The target is a DUF5615 domain-containing protein from Acidobacteriota. Its binding site centres on a helix near the end of the sequence shown, together with the loop and tail that follow. The binder is a helical minibinder of 73 residues.

Target sequence: MLRLLIDQDLDHDILRGLARRIPQLDAVTAYEIGMSAATDPQLLTWAAQAGRTIVTHDHTTMPTHAAELMNQGINIAGLIIAPRSLPLHRVIEDLELIIACSANDEWVNIIRHLPL

Starting binder: SKREHLRLAQTLLRSILENHPKKIARLDRQIAQNGGAEKERFKAEKKQAKVTFKGYKAKLEEYIAESIAAINA

In silico complex, binder last:
């Protein structure tokens, strides 16, 4: 089961919906770890050290910073980008499949956009 | 890309196909080794694991079929 870090800008209904579907969900929010104001590189670095895949709506700066770190030889935790245009139920369904069907180490240096 | 999305869905399906038999085998050992309330709890977990696996497998297979059709269109 994938362990998550929820980015500050992710729609709160997504985490709520995931928690209802996955009773054993291991997710923390940027707020809970004191990183609501963290930069993208800070959040990516923390997530890598914690072994947590990031879920975000940020399809622009976060992926660019992740690619830059990887180009420097720095491993990142996985990054999942949920487009704001994707219906909420589809985001939750696709994330459920990814979380429940992935081993945690399978997402190191992986960046993917929803939908599946 | 469409091919990257297909590859991810196929990886997820492969993972559950490999891990599901291992989970069932573990639960079967736990059912055999326990009695009373513990045995019934493991039986319920096994029943739920089968339902969950069937649901995820069907969704991943449907998604893979749709992705192949989209690539070939």
């Amino acid at each position: 089961m994938l362990r998550l870090l929820i980015d500050q800008d992710l729609d709160h209904d997504i985490l709520r919906g995931l928690a209802r579907r996955i009773p054993q969900l291991d997710a923390v929010t940027a707020y809970e770890i004191g990183m609501s104001a963290a930069t993208d590189p800070q959040l990516l670095t923390w997530a890598a050290q914690a072994g947590r895949t990031i879920v975000t709506h940020d399809h622009t700066t976060m992926p660019t910073h992740a690619a830059e770190l990887m180009n420097q030889g720095i491993n990142i935790a996985g990054l999942i980008i949920a487009p704001r245009s994707l219906p909420l139920h589809r985001v939750i369904e696709d994330l459920e499949l990814i979380i429940a069907c992935s081993a945690n180490d399978e997402w190191v240096n992986i960046i993917r956009h929803l939908p599946l | 890309s469409k091919r990257e999305h297909l590859r991810l869905a196929q990886t997820l399906l492969r993972s559950i196909l490999e891990n599901h038999p291992k989970k069932i085998a573990r639960l079967d050992r736990q059912i055999a080794q326990n009695g009373g309330a513990e045995k019934e709890r493991f039986k319920a977990e096994k029943k739920q694991a089968k339902v969950t696996f069937k649901g995820y497998k069907a969704k991943l297979e449907e998604y893979i079929a749709e992705s192949i059709a989209a690539i070939n269109a």

On the target, Leu97, Ile98, Ala100, Cys101 and Leu116 form a nonpolar patch, bordered by charged residues such as Arg90, Asp94, Glu96 and Glu106. Every structure described here, and every gain, loss or unchanged result, is a computational estimate rather than a measurement. Each trial modifies the template, meaning the best design so far, and is compared with it.

## Trial 1: L8F and Y56M

Leu8, on the binder's first helix, touches target Trp107, Arg112 and Leu116. Tyr56, on its second, hydrogen-bonds to target Glu96 and lies against Leu97, Ala100 and Cys101. With both substitutions present, the binder's hold is predicted to loosen greatly. No reliable bound arrangement emerges, and the two effects cannot be separated.

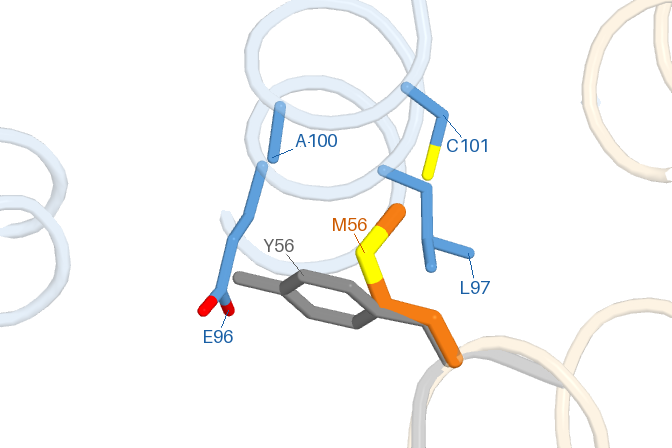
Y56M overlaid on the earlier pose, with the old side chain gray, the new one orange, and target Glu96, Leu97, Ala100 and Cys101 blue. Here and below, any dashes link polar atoms that lie close in one sampled model; a bond that most other predictions lack is treated as absent in the text.

## Trial 2: I16L

Binder Ile16, on the first helix, rests against target Cys101. The I16L variant is expected to bind more tightly than the template. Leucine touches the same residue, so that contact alone does not explain the gain. Moving the branch away from the backbone may suit the helix or improve the local fit. I16L is carried forward.

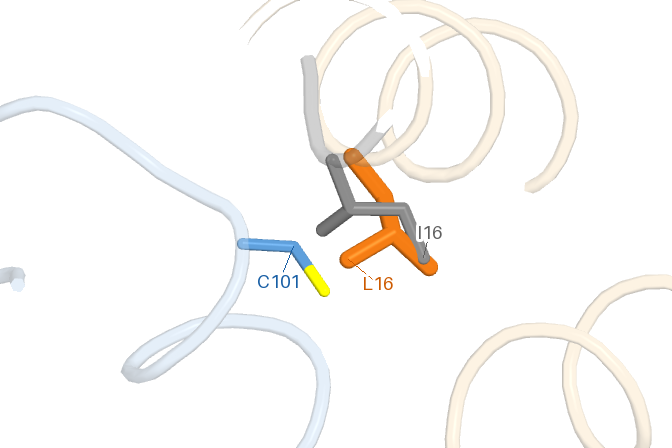
I16L beside target Cys101.

## Trial 3: Y56I and Y63Q

Binder Tyr56 hydrogen-bonds to target Glu96. Tyr63, further along the second helix, bonds to target Asp94 and touches Arg90, Leu97 and Leu116. The variant is predicted to associate far less readily than the template. It has no dependable placement, and this trial alone cannot show which lost tyrosine matters.

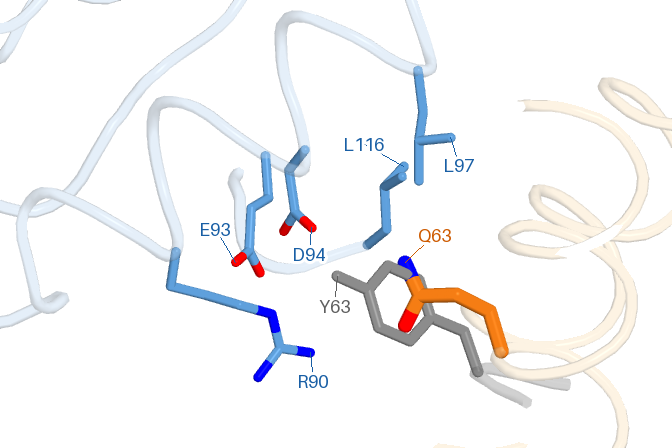
Y63Q among target Arg90, Asp94, Leu97 and Leu116.

## Trial 4: L12H and S15P

On the binder's first helix, Leu12 meets target Ile98, Cys101 and Leu116, while Ser15 hydrogen-bonds to target Glu106 and the Cys101 backbone. With these substitutions, the modelled hold weakens sharply, leaving no convincing complex. Histidine brings polarity to a nonpolar patch and proline tends to disrupt helices, so either could be responsible.

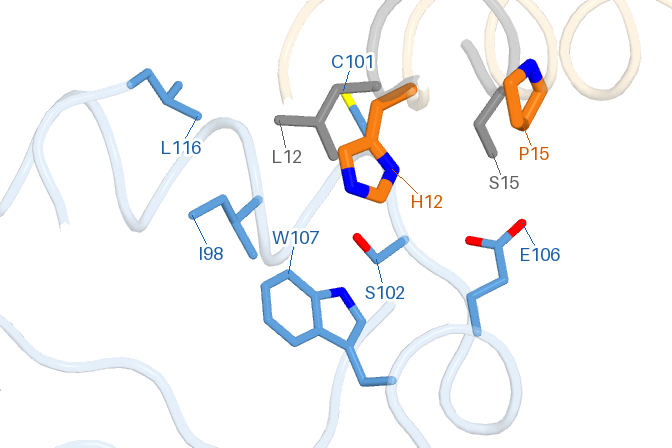
L12H and S15P overlaid on the earlier pose, near target Ile98, Cys101, Glu106 and Leu116.

## Trial 5: K59N and L60F

Lys59 and Leu60, on the binder's second helix, both touch target Leu97, and the lysine forms a salt bridge with target Glu93. This variant is expected to bind much less tightly than the template. Its position on the target is uncertain. The lost charge, the bulkier ring or both may contribute.

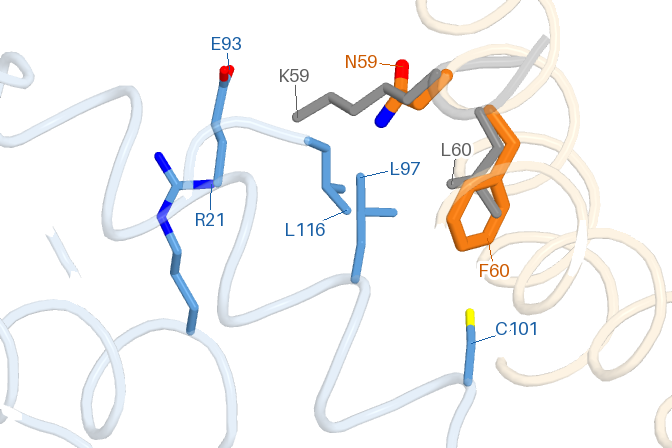
K59N and L60F overlaid on the earlier pose, near target Glu93 and Leu97.

## Trial 6: Y56F

Binder Tyr56 lies across target Glu96, Leu97 and Ala100, offering its hydroxyl to Glu96. The Y56F variant is computed to associate less readily than the template. Phenylalanine preserves the packing but cannot make the hydrogen bond, which suggests that the hydroxyl itself is useful.

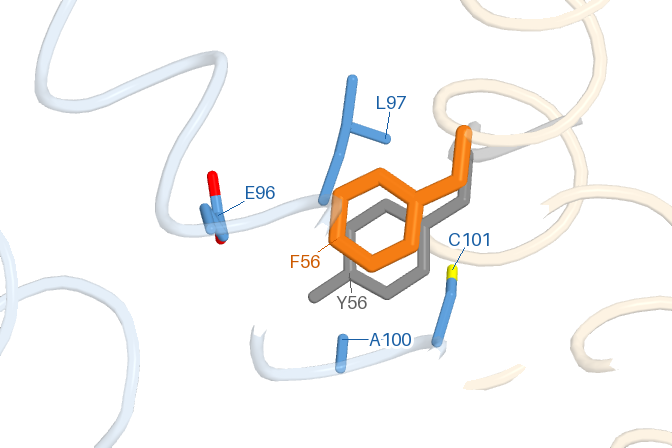
Y56F with target Glu96, Leu97 and Ala100.

## Trial 7: L16E

Binder Leu16 contacts target Cys101. With glutamate in its place, the hold is predicted to loosen greatly. No bound geometry can be assigned with confidence. A likely cause is the cost of stripping water from a carboxylate to set it against a nonpolar surface.

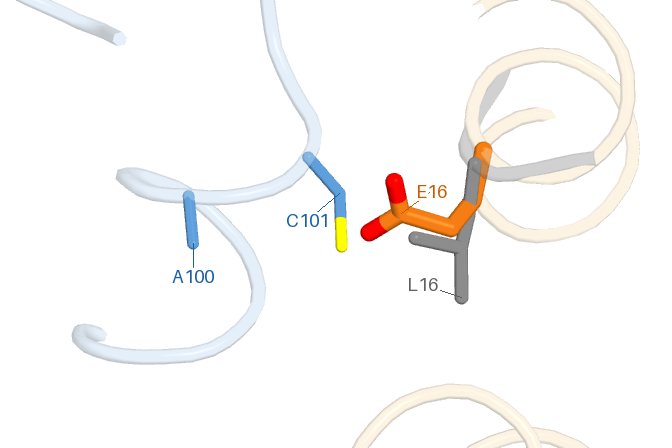
L16E overlaid on the earlier pose, beside target Ala100 and Cys101.

## Trial 8: Y63Q

Binder Tyr63 hydrogen-bonds to target Asp94 and leans on Arg90, Leu97 and Leu116. The Y63Q variant is expected to bind about as well as the template. Glutamine still touches Leu116 and forms hydrogen bonds to its backbone and to Arg90, perhaps compensating for the lost contacts. This points to Y56I as the likelier liability in trial 3. The template keeps Tyr63.

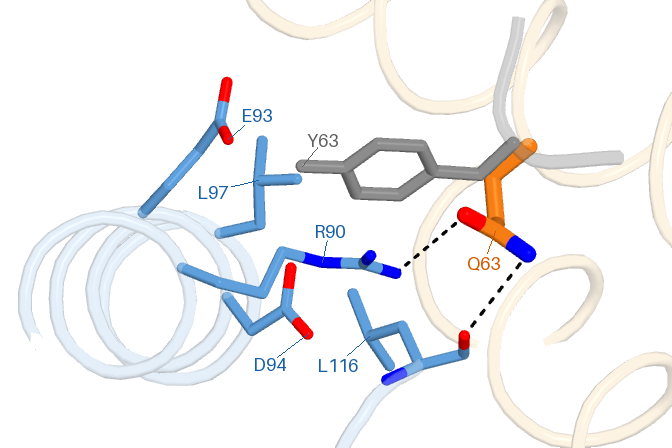
Y63Q with target Arg90, Asp94, Leu97 and Leu116.

## Trial 9: L16K

Lysine replaces binder Leu16, the neighbour of target Cys101. The variant is predicted to associate far less readily than the template, and it finds no well-defined placement. Since both signs of charge fare poorly here, the trouble is probably the burial of any charged group.

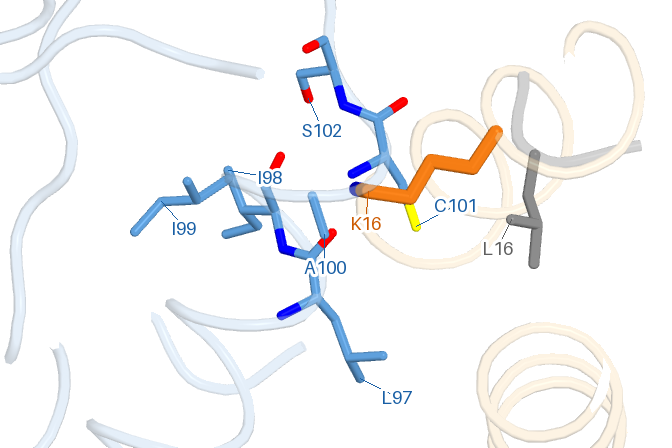
L16K overlaid on the earlier pose, along target Leu97 to Ser102.

## Trial 10: H5M

His5, early in the binder's first helix, touches target Pro115 and Leu116 and hydrogen-bonds to the Pro115 backbone. With H5M present, the modelled hold loosens. Methionine reaches Leu116 but loses both interactions with Pro115, which plausibly leaves the target's tail less well secured.

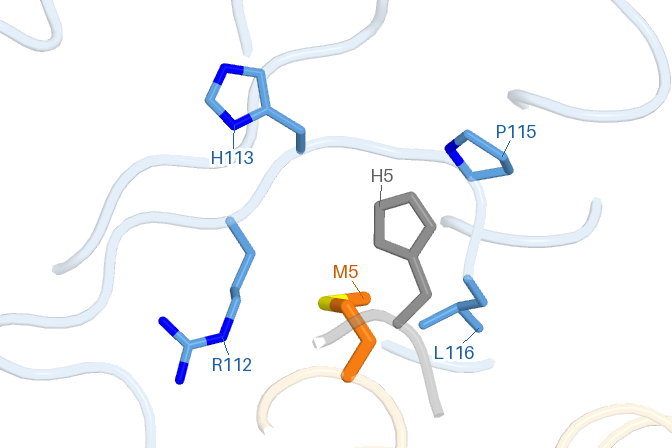
H5M near target Pro115 and Leu116.

## Trial 11: H5V and L60F

Binder His5 engages target Pro115 and Leu116, and binder Leu60 sits against target Leu97. The variant is expected to bind far less tightly than the template. No trustworthy complex results. Valine lacks histidine's hydrogen-bonding ring, and phenylalanine may crowd the interface. L60F also appears in trial 5, but neither trial isolates it.

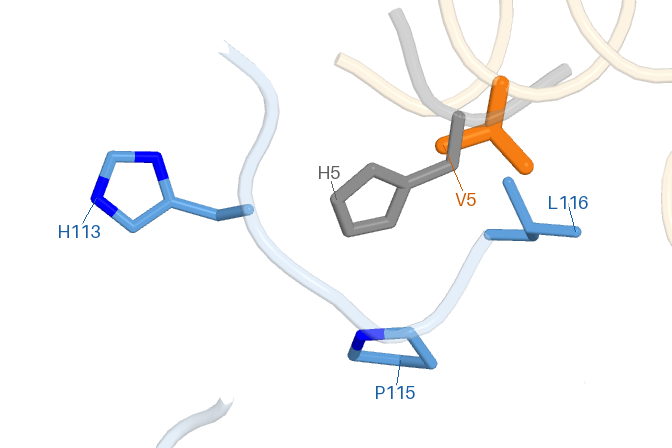
H5V near target His113, Pro115 and Leu116.

## Trial 12: Y56R

Binder Tyr56 combines a hydrogen bond to target Glu96 with packing against Glu96, Leu97 and Ala100. The Y56R variant is computed to associate much less readily than the template. Arginine nevertheless forms a salt bridge with Glu96 and still touches Leu97 and Ala100. A charge pair on a flexible chain apparently cannot replace a rigid aromatic ring over this surface.

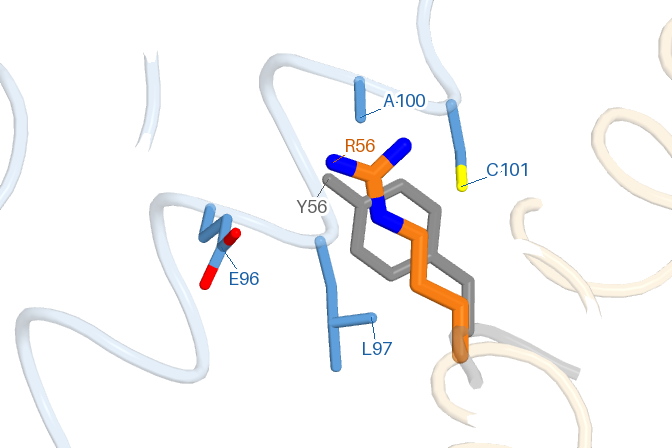
Y56R with target Glu96, Leu97 and Ala100.

## Trial 13: L12D

Binder Leu12 nestles among target Ile98, Cys101 and Leu116. Once aspartate replaces it, the predicted hold weakens severely, and no reliable binding mode remains. The shorter, charged side chain probably sacrifices packing while finding no partner for its charge.

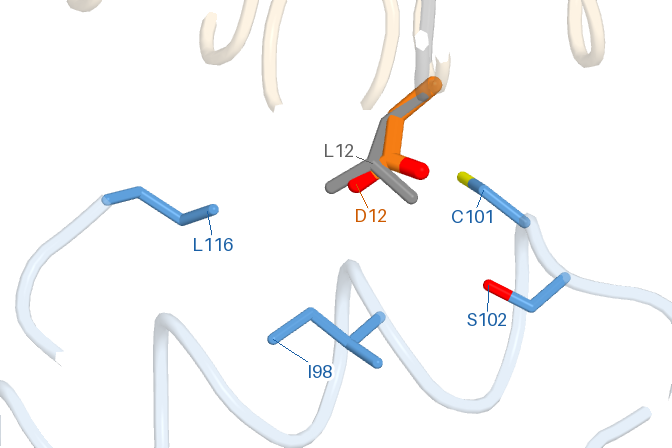
L12D overlaid on the earlier pose, among target Ile98, Cys101 and Leu116.

## Trial 14: L16M

Methionine replaces binder Leu16 opposite target Cys101. The variant is expected to bind much less tightly than the template. The Cys101 contact survives, but binder Leu8 loses target Trp107, and binder Tyr63 trades its packing against target Arg90 for a hydrogen bond to the Leu116 backbone. These shifts suggest that shape at position 16 affects how the whole binder sits, so nonpolar character alone may not suffice.

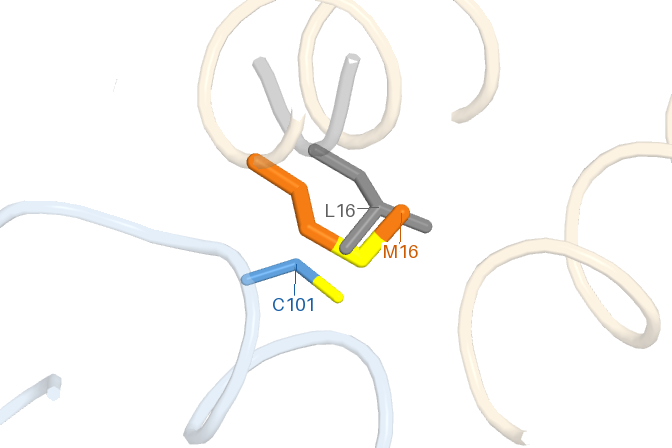
L16M beside target Cys101.

## Trial 15: H5N and Y56L

Binder His5 and Tyr56 hydrogen-bond to the target's Pro115 backbone and Glu96, respectively. The variant is predicted to associate far less readily than the template. Its contacts cannot be established. Losing the tyrosine is a plausible cause, given trials 6 and 12, although H5N may contribute.

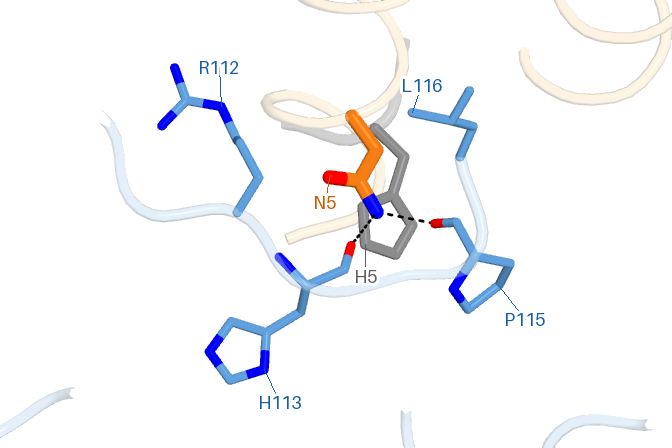
H5N near target Pro115 and Leu116.

## Trial 16: L60Y

Binder Leu60 abuts target Leu97. With tyrosine there, the computed hold slackens greatly, and the binder has no clear bound position. The space may be too tight for a ring, a reading consistent with both variants containing L60F.

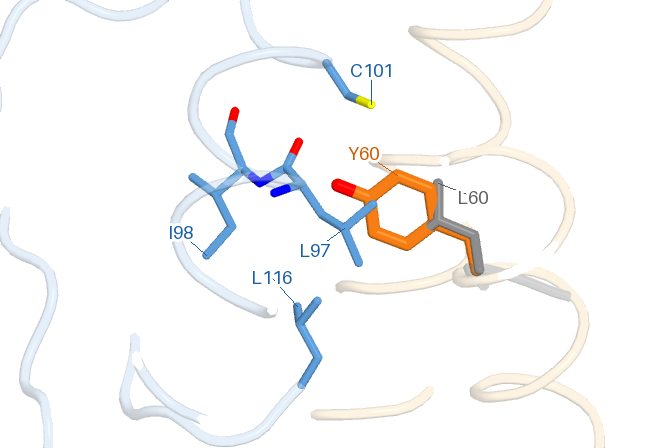
L60Y overlaid on the earlier pose, near target Leu97, Ile98, Cys101 and Leu116.

## Trial 17: S15N

Binder Ser15 hydrogen-bonds to target Glu106 and the Cys101 backbone. The S15N variant is expected to bind far more tightly than the template. Asparagine keeps both partners, and binder His5 gains a hydrogen bond to the backbone of target His113. The longer amide may reach its partners with better geometry, though the contacts hardly explain so large a gain. S15N joins I16L in the template.

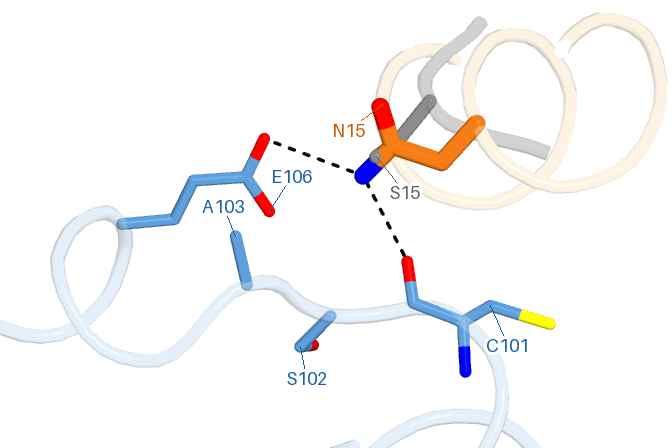
S15N with target Cys101, Ser102, Ala103 and Glu106.

## Trial 18: A9L and G55R

Neither Ala9, on the binder's first helix, nor Gly55, on its second, makes lasting contact with the target. The variant is predicted to associate more readily than the template. Leu9 reaches target Leu116, and Arg55 forms a salt bridge with target Glu96, despite lying near the target's positive Arg21. Meanwhile, binder Leu8 gains target Arg112 and loses Leu116, and binder His5 gives up its hydrogen bonds to the target backbone. Added packing, the charge pair or a steadier helix without glycine could each help, so neither substitution can take sole credit. Both are kept.

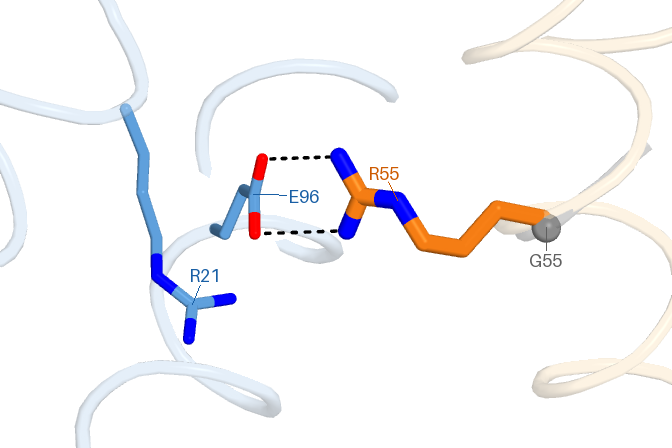
G55R with target Arg21 and Glu96.

## What the target wants

The best design overall carries A9L, S15N, I16L and G55R. It has a confidently modelled interface and is predicted to bind far better than the starting binder.

Final binder: SKREHLRLLQTLLRNLLENHPKKIARLDRQIAQNGGAEKERFKAEKKQAKVTFKRYKAKLEEYIAESIAAINA

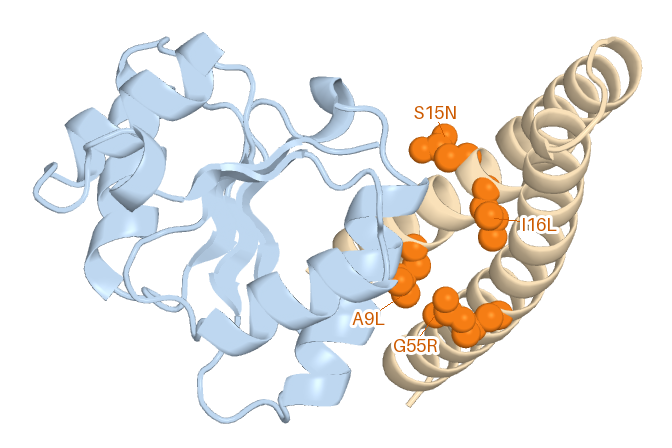
The final complex, with the target pale blue, the binder pale orange and the side chains that differ from the start as orange spheres.

The predictions favor leucines at binder positions 12, 16 and 60, covering the target's nonpolar patch of Leu97, Ile98, Cys101 and Leu116. Beside this core, they favor Tyr56, whose ring packs while its hydroxyl reaches target Glu96, and Asn15, which links target Glu106 and the Cys101 backbone.

Elsewhere on the binder, Leu9 and Arg55 are favored as a pair, and position 63 accepts tyrosine or glutamine. Histidine is preferred to methionine at position 5, although its hydrogen bonds are absent from the final model.

The computed results argue against charge at positions 12 and 16, methionine at 16, arginine at 56, and tyrosine, or probably any large ring, at 60. Proline at 15 is suspect on general grounds, although it is never tried alone. Overall, the predictions favor closely fitted nonpolar side chains at the centre, with hydrogen bonds and salt bridges around the rim.